# Designing a minibinder against an archaeal PadR domain

The target is an archaeal transcription regulator PadR N-terminal domain-containing protein: MPQGVPGGWGRGRGFMGSYLPLIILKLIKEKGSVHGYEIMKIVENLFETSVPPGMVYMYLRRMEHRGLVMSEWDTSSSPPRRIYKITPLGESYFSSVTQYLKILKKVLDYICEEC

The starting binder has 70 residues: DRKEAIRALKELIAALKEFMRFAAEMAQKDPDDEEVDEETLKLFRESFEFEKKGDEAALKALEKLLKALQ

Structure prediction before any mutation:
């Protein structure tokens, strides 16, 4: 048994490549504005596992670079914290991508009716 | 019927392409990635490449099915 069990995200796989950024964008959209640390806690609770903090912050930076989210310092908190908000471009992009999720859900419902 | 199956398949293919485009855009490196430790980057690259290969294979299979129905 290698060191780092549990918490070996590479062995658990799942969502770090293709799906984690979509989950993060959804959380920002639904909450309106959200701190980065809140995103981390929600993701961990959703999957009951730890997520490398660098991975979540990497995706936040990439989404901001692409104009899907924007961030600013929330100076009303102590210590000051980074908050994230979805942009109009991010809203449009999320809307486009959720078409896939709707179709996939229908397919999965038919396949996994008894799973 | 065949027309409904073709339409549904076209919609699924388009939706998968949109998801793959989103995933690929999020995988693009930017200047701040150097602040992420190497172990985390390795986990990301391995997971993304594995998922990308699966998505590409699914897309090819769906496109072959669509071509066969037309």
């Amino acid at each position: 048994m290698p060191q780092g069990v549990p918490g070996g995200w590479g062995r658990g796989r799942g969502f770090m490549g293709s799906y984690l950024p979509l989950i993060i964008l959804k959380l920002i959209k639904e909450k309106g504005s959200v701190h980065g640390y809140e995103i981390m806690k929600i993701v961990e609770n959703l999957f009951e596992t730890s997520v490398p903090p660098g991975m979540v912050y990497m995706y936040l930076r990439r989404m901001e670079h692409r104009g899907l989210v924007m961030s600013e310092w929330d100076t009303s908190s102590s210590p000051p914290r980074r908050i994230y908000k979805i942009t109009p471009l991010g809203e449009s992009y999320f809307s486009s991508v959720t078409q896939y999720l709707k179709i996939l859900k229908k397919v999965l419902d038919y396949i996994c009716e008894e799973c | 019927d065949r027309k409904e199956a073709i339409r549904a398949l076209k919609e699924l293919i388009a939706a998968l392409k949109e998801f793959m485009r989103f995933a690929a855009e999020m995988a693009q490196k930017d200047p701040d990635d150097e602040e992420v430790d190497e172990e985390t980057l390795k986990l990301f690259r391995e997971s993304f490449e594995f998922e990308k290969k699966g998505d590409e294979a699914a897309l090819k299979a769906l496109e072959k099915l669509l071509k066969a129905l037309q």

The site includes a hydrophobic stretch of target helix around Tyr93, Val97 and Tyr100, a basic patch formed by Arg61, Arg62 and Arg66, and a glycine-rich loop from Arg13 to Ser18. The binder faces these with helix 1, a connecting loop and helix 2, respectively.

All structures and outcomes here come from computation, and none has been measured at the bench. Each round makes replacements in the template, meaning the best binder so far, and is compared with it.

## Round 1: Lys29→Pro

With Lys29→Pro, predicted affinity rises, and the variant becomes the template. Either side chain in this binder loop only grazes target Arg62. Proline may help by stiffening the loop or by removing a positive charge near the target's arginines. Elsewhere, binder Phe48 gains contact with target Ser18 and Tyr59, while binder Phe19 loses Ser18 and Leu22.

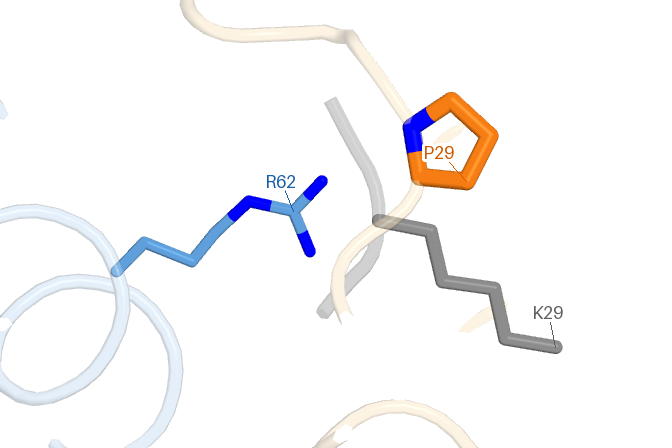
Lys29→Pro beside target Arg62, with the old side chain in gray, the new one in orange and target residues in blue. Here and below, any dashes link polar atoms that lie close in one sampled model; the description keeps to bonds found in a majority of the models.

## Round 2: Ala8→Ile and Asp33→Glu

This pair underperforms in silico and is dropped. Position 8, in helix 1, makes no lasting target contact either way. In the loop, Glu33 keeps the salt bridge to target Arg62 and adds packing, but binder Gln28 and Asp32 lose hydrogen bonds to target Arg62 and His65. The longer acid may unsettle its neighbors, though it is not tested alone.

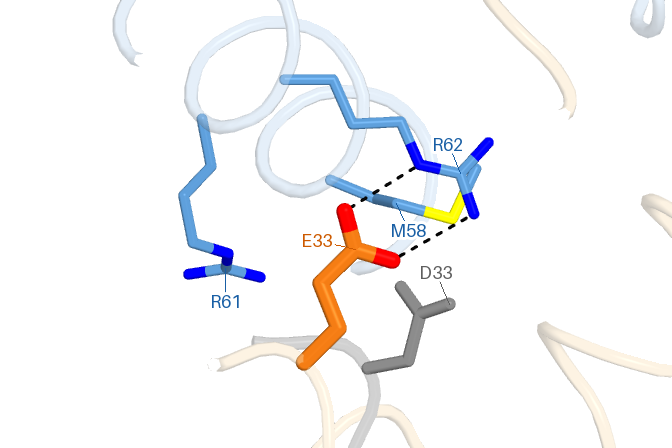
Asp33→Glu with target Met58, Arg61 and Arg62.

## Round 3: Phe22→Lys and Phe48→Tyr

Predicted binding is stronger with these replacements, and both carry forward. In helix 1, Phe22 lies against target Tyr93, Ser96 and Val97. Lys22 still rests on Tyr93 and Val97, as lysine's hydrocarbon stem allows, and adds a backbone hydrogen bond with Tyr93. Nearby, binder Met26 gains contact with target Met63 and Tyr93.

In helix 2, Tyr48 gives up phenylalanine's packing on target Gly17, Ser18 and Tyr59 and merely brushes Gly17. Either replacement could account for the gain.

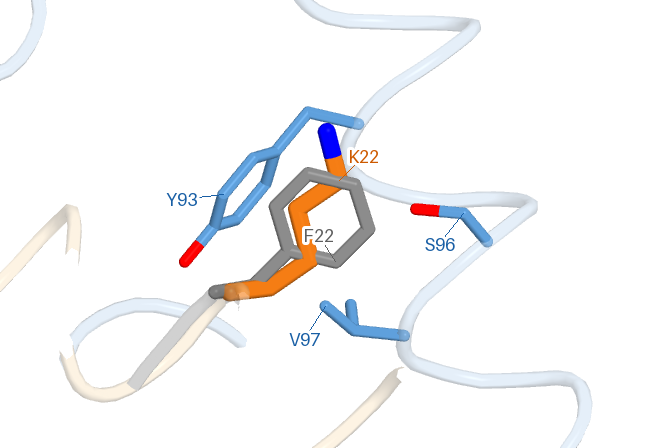
Phe22→Lys with target Tyr93, Ser96 and Val97.

## Round 4: Ala15→Glu, Gln28→Trp and Glu51→Tyr

Predicted affinity falls sharply, and the variant cannot be placed reliably on the target. In the template, Ala15 sits against target Gln99 and Tyr100, and Gln28 makes backbone hydrogen bonds with target Arg62 and Arg66. Glu51, in helix 2, hydrogen-bonds to the target backbone from Phe15 to Ser18 and to the Ser18 side chain.

A carboxylate suits a run of backbone NH groups in a way tyrosine cannot copy. That loss is a plausible cause, but the other replacements add bulk at contact positions too.

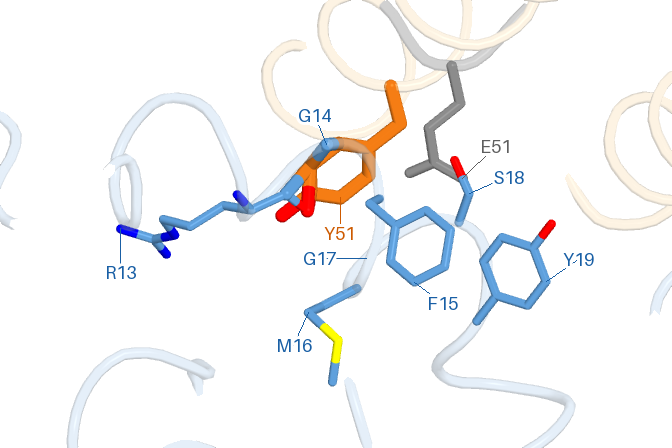
Glu51→Tyr beside the target stretch from Arg13 to Tyr19.

## Round 5: Glu25→Asp

Glu25→Asp alone makes predicted binding much weaker, so glutamate stays in helix 1. Asp25 keeps the backbone hydrogen bond with target Arg66 and even adds a salt bridge. However, binder Gln28 loses its bond to Arg66, and binder Met26 leaves target Tyr93 while gaining Arg62 and Arg66.

These shifts hardly explain so large a drop. Aspartate is a poorer helix former and may distort the end of this helix.

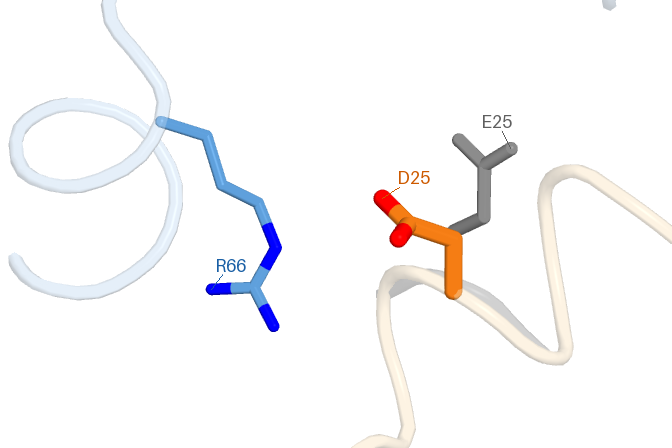
Glu25→Asp next to target Arg66.

## Round 6: Asp33→Val and Tyr48→Asn

Predicted affinity decreases for this pair, and the template stands. Val33 touches target His65 but cannot make aspartate's salt bridge to Arg62. Binder Asp30 and Asp32 also lose contacts in the basic patch. Asn48, like the tyrosine, only skims the target. Removing an acid that faces arginines is the likelier cause.

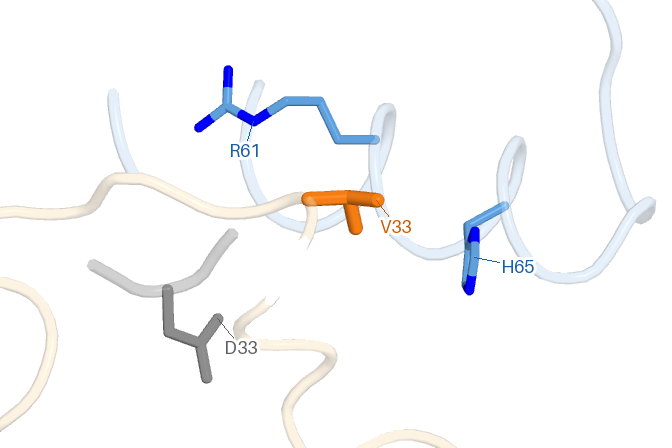
Asp33→Val with target Arg61 and His65, the old binder overlaid on the new pose.

## Round 7: Leu12→Arg and Phe19→Leu

This variant underperforms badly in silico, with no trustworthy binding pose. Both positions are on the hydrophobic face of helix 1. Leu12 normally nestles against target Tyr100, Ile103 and Leu104, and Phe19 against Ser18, Tyr19, Val97 and Tyr100. Arginine brings charge to a greasy surface, and leucine fills less space than the ring, so either could undermine the fit.

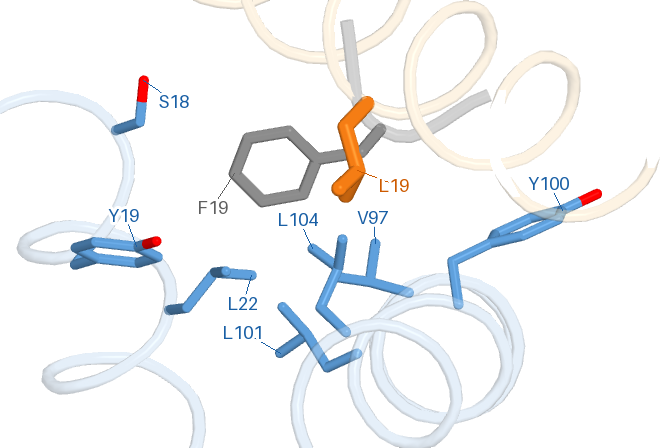
Phe19→Leu among target Ser18, Tyr19, Leu22, Val97, Tyr100, Leu101 and Leu104.

## Round 8: Glu18→Lys, Gln28→Tyr and Tyr48→Arg

Predicted binding is far weaker, and no dependable pose emerges. In the template, Glu18 of helix 1 and Tyr48 only brush target Ser96 and Gly17, respectively, while Gln28 makes its backbone bonds with the arginines.

The added positive charge may be unwelcome near an arginine-rich site. As in round 4, position 28 also receives an aromatic ring, which makes it a suspect without proving the case.

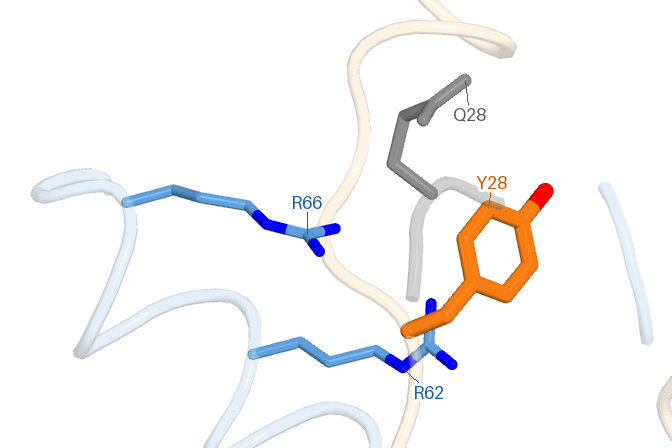
Gln28→Tyr with target Arg62 and Arg66, the variant superimposed on the earlier design's pose.

## Round 9: Lys22→Tyr and Gln28→Glu

Together these lower predicted affinity, and neither is kept. Tyr22 covers target Tyr93, Ser96 and Val97, as phenylalanine did, but lacks the backbone hydrogen bond seen with lysine. Glu28 holds the backbone bond with target Arg62, loses the one with Arg66 and forms no salt bridge. Farther off, binder Ser47 loses its bonds to the target's Met16 and Gly17 backbone. An acid near arginines does not automatically pair with them.

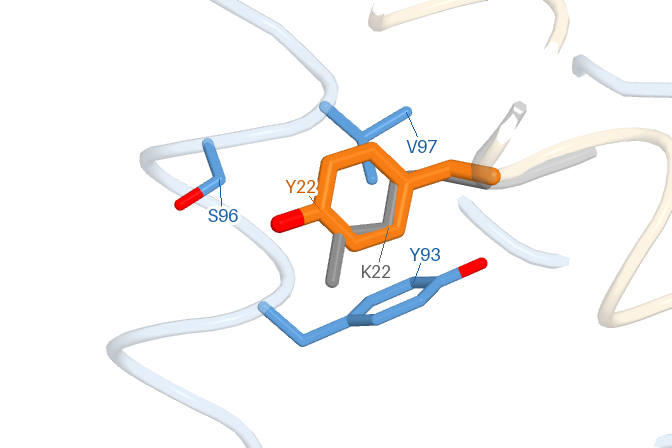
Lys22→Tyr with target Tyr93, Ser96 and Val97.

## Round 10: Ala8→Ile, Phe44→Ala and Asp55→Phe

The trio outperforms the template in silico and takes its place. In helix 2, shrinking Phe44 gives up target Met58, Tyr59 and Arg62, leaving alanine against target Met55. Farther along, binder Asp55 has no regular partner, whereas Phe55 settles against target Ser18 and Tyr19. Ile8 has only a glancing contact with target Val107, much as alanine has with Ile103.

The new aromatic contact is an attractive explanation, although easing crowding at position 44 could also contribute.

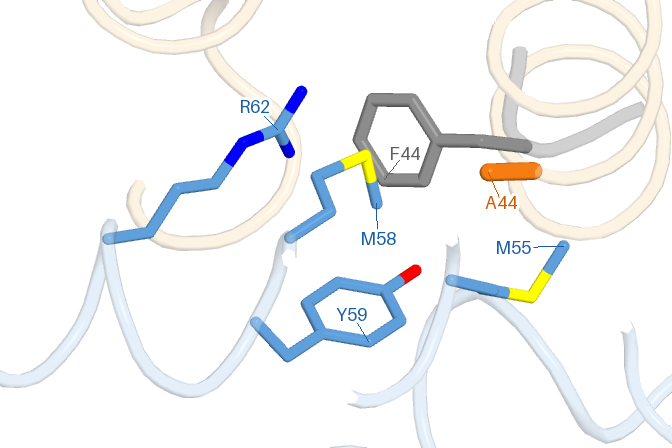
Phe44→Ala with target Met55, Met58, Tyr59 and Arg62.

## Round 11: Ala15→Asp, Glu46→Leu and Lys53→Val

Predicted affinity falls with this set, so it is discarded. Asp15 touches the same target residues as alanine, Gln99 and Tyr100, but puts an unpaired charge there, which may be costly. In helix 2, Leu46 loses glutamate's contact with target Trp9, and position 53 stays clear of the target before and after.

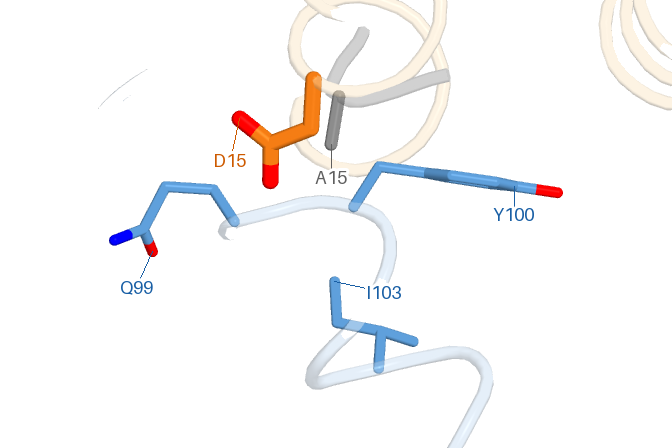
Ala15→Asp with target Gln99, Tyr100 and Ile103.

## Round 12: Leu16→Arg and Pro29→Asp

These replacements give weaker predicted binding and are not retained. Arg16 preserves leucine's contact with target Tyr100 and adds a hydrogen bond. Asp29 turns proline's light touch on target Arg62 into a salt bridge. The contacts therefore don't explain the result. The cost may lie in desolvating new charges or losing proline's rigidity.

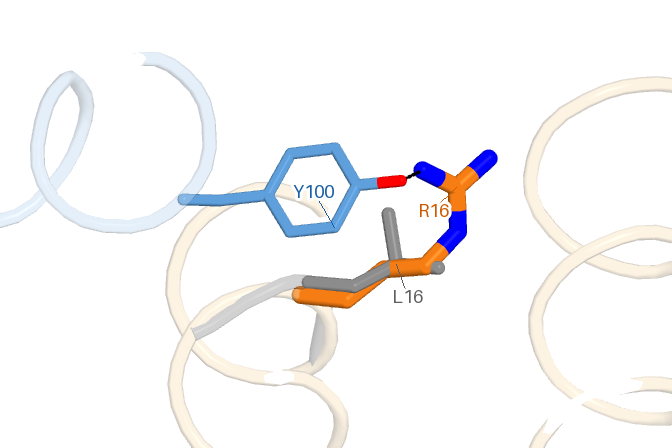
Leu16→Arg beside target Tyr100.

## Round 13: Glu11→Asp and Glu35→Met

Predicted affinity is essentially unchanged, and the template stays. Either acid at position 11 of helix 1 just reaches target Ile103. In the loop, Met35 lies along target Arg61, which glutamate only grazes. Both positions appear to tolerate these replacements.

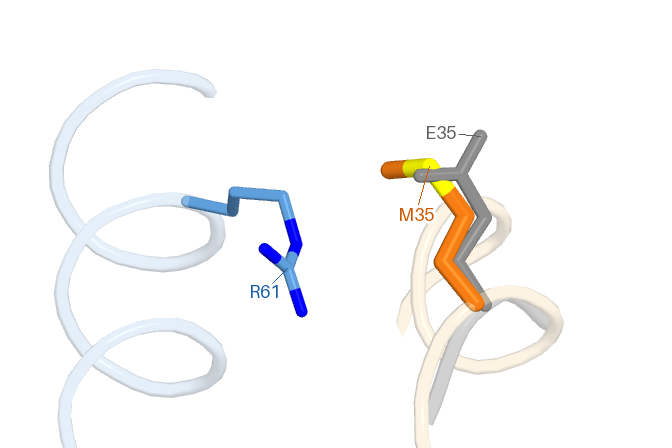
Glu35→Met beside target Arg61.

## Round 14: Phe50→Lys and Leu62→Trp

Predicted affinity increases, and this pair is carried forward. Both sit in helix 2. Lys50 gives up phenylalanine's contact with target Gly14. Binder Leu62 has no stable target contact, but the larger Trp62 reaches target Tyr100 and hydrogen-bonds to it, which its indole NH makes possible. Meanwhile, binder Asp33 switches its salt bridge from target Arg62 to Arg61. The new bond may drive the gain, but tryptophan is not tested alone.

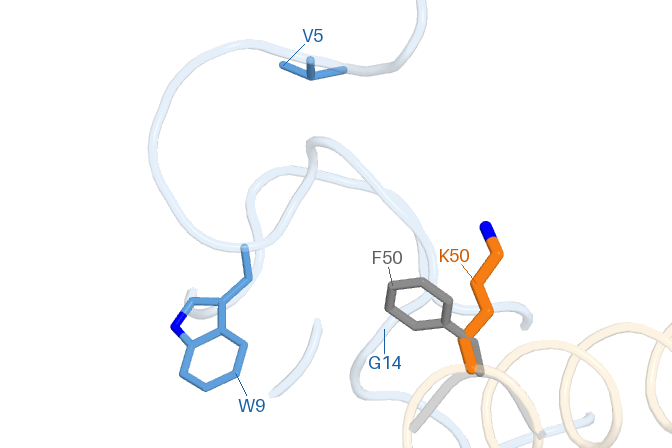
Phe50→Lys with target Val5, Trp9 and Gly14.

## Round 15: Glu35→Asp, Val36→Phe and Glu51→Asp

This combination underperforms in silico, leaving the template intact. Asp35 keeps glutamate's salt bridge to target Arg61 but not its packing. Phe36, also in the loop, extends valine's contact with target Met58 to Gly54, Tyr57 and Arg61. Asp51 still bonds to target Ser18 but loses the Met16 and Gly17 backbone, which may outweigh the extra packing.

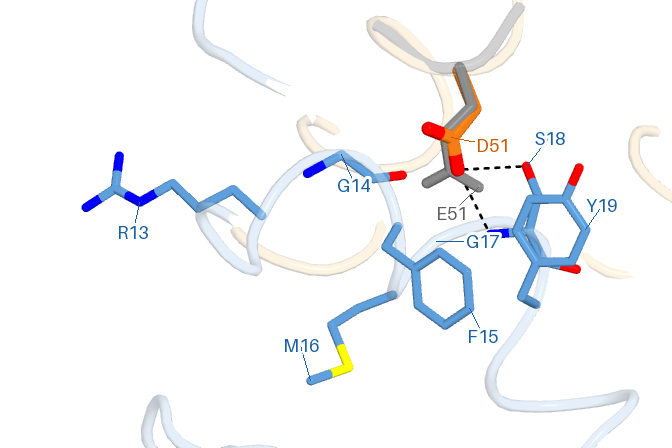
Glu51→Asp with target residues Arg13 through Tyr19.

## Round 16: Glu51→Asp

On its own, Glu51→Asp weakens predicted binding, so glutamate remains. Aspartate holds target Ser18 and picks up a bond to the Phe15 backbone, but again loses the bonds to Met16 and Gly17, along with packing against Phe15 and Gly17. The charge is the same, so glutamate's extra reach probably matters.

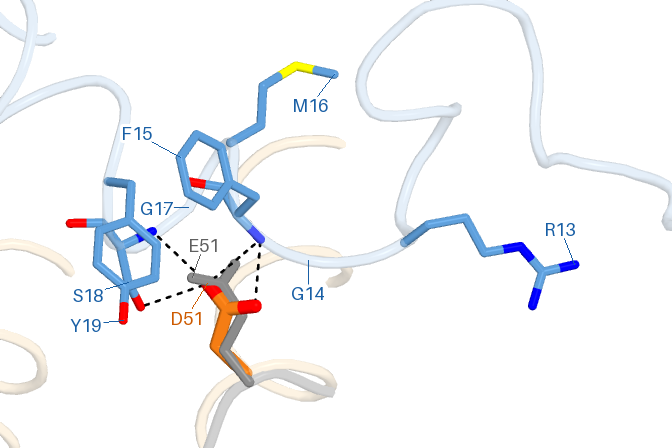
Glu51→Asp facing the target segment from Arg13 to Tyr19.

## What this target wants from a binder

The best design overall is the one from round 14: DRKEAIRILKELIAALKEFMRKAAEMAQPDPDDEEVDEETLKLARESYEKEKKGFEAALKAWEKLLKALQ

It carries Ala8→Ile, Phe22→Lys, Lys29→Pro, Phe44→Ala, Phe48→Tyr, Phe50→Lys, Asp55→Phe and Leu62→Trp. It far outperforms the starting binder in silico, and its interface is modelled with confidence.

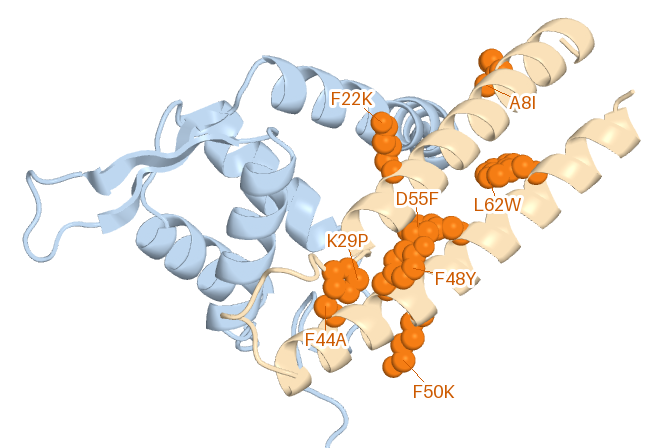
The final complex, with the target in pale blue, the binder in pale orange and side chains that differ from the start as orange spheres.

On helix 1, the predictions favor hydrophobic Leu12, Leu16 and Phe19, plus a small Ala15, around target Tyr100. Lys22 and Met26 meet target Tyr93, and position 25 prefers glutamate to aspartate. In the binder loop, they favor Gln28, Pro29 and acids at 30 and 33 facing the target's arginines, while position 35 is more forgiving.

On helix 2, they favor full-length Glu51, supported by Ser47, to hold the backbone of the target's glycine-rich loop. Phe55 against target Tyr19 and Trp62 reaching Tyr100 both belong to improved designs, though each arrives alongside other replacements.

The clearest things to avoid are shortening Glu25 or Glu51. Combined replacements also argue against charge at positions 12, 15 and 16, a smaller side chain at 19 and aromatic rings at 28. An added salt bridge is no guarantee of stronger predicted binding here.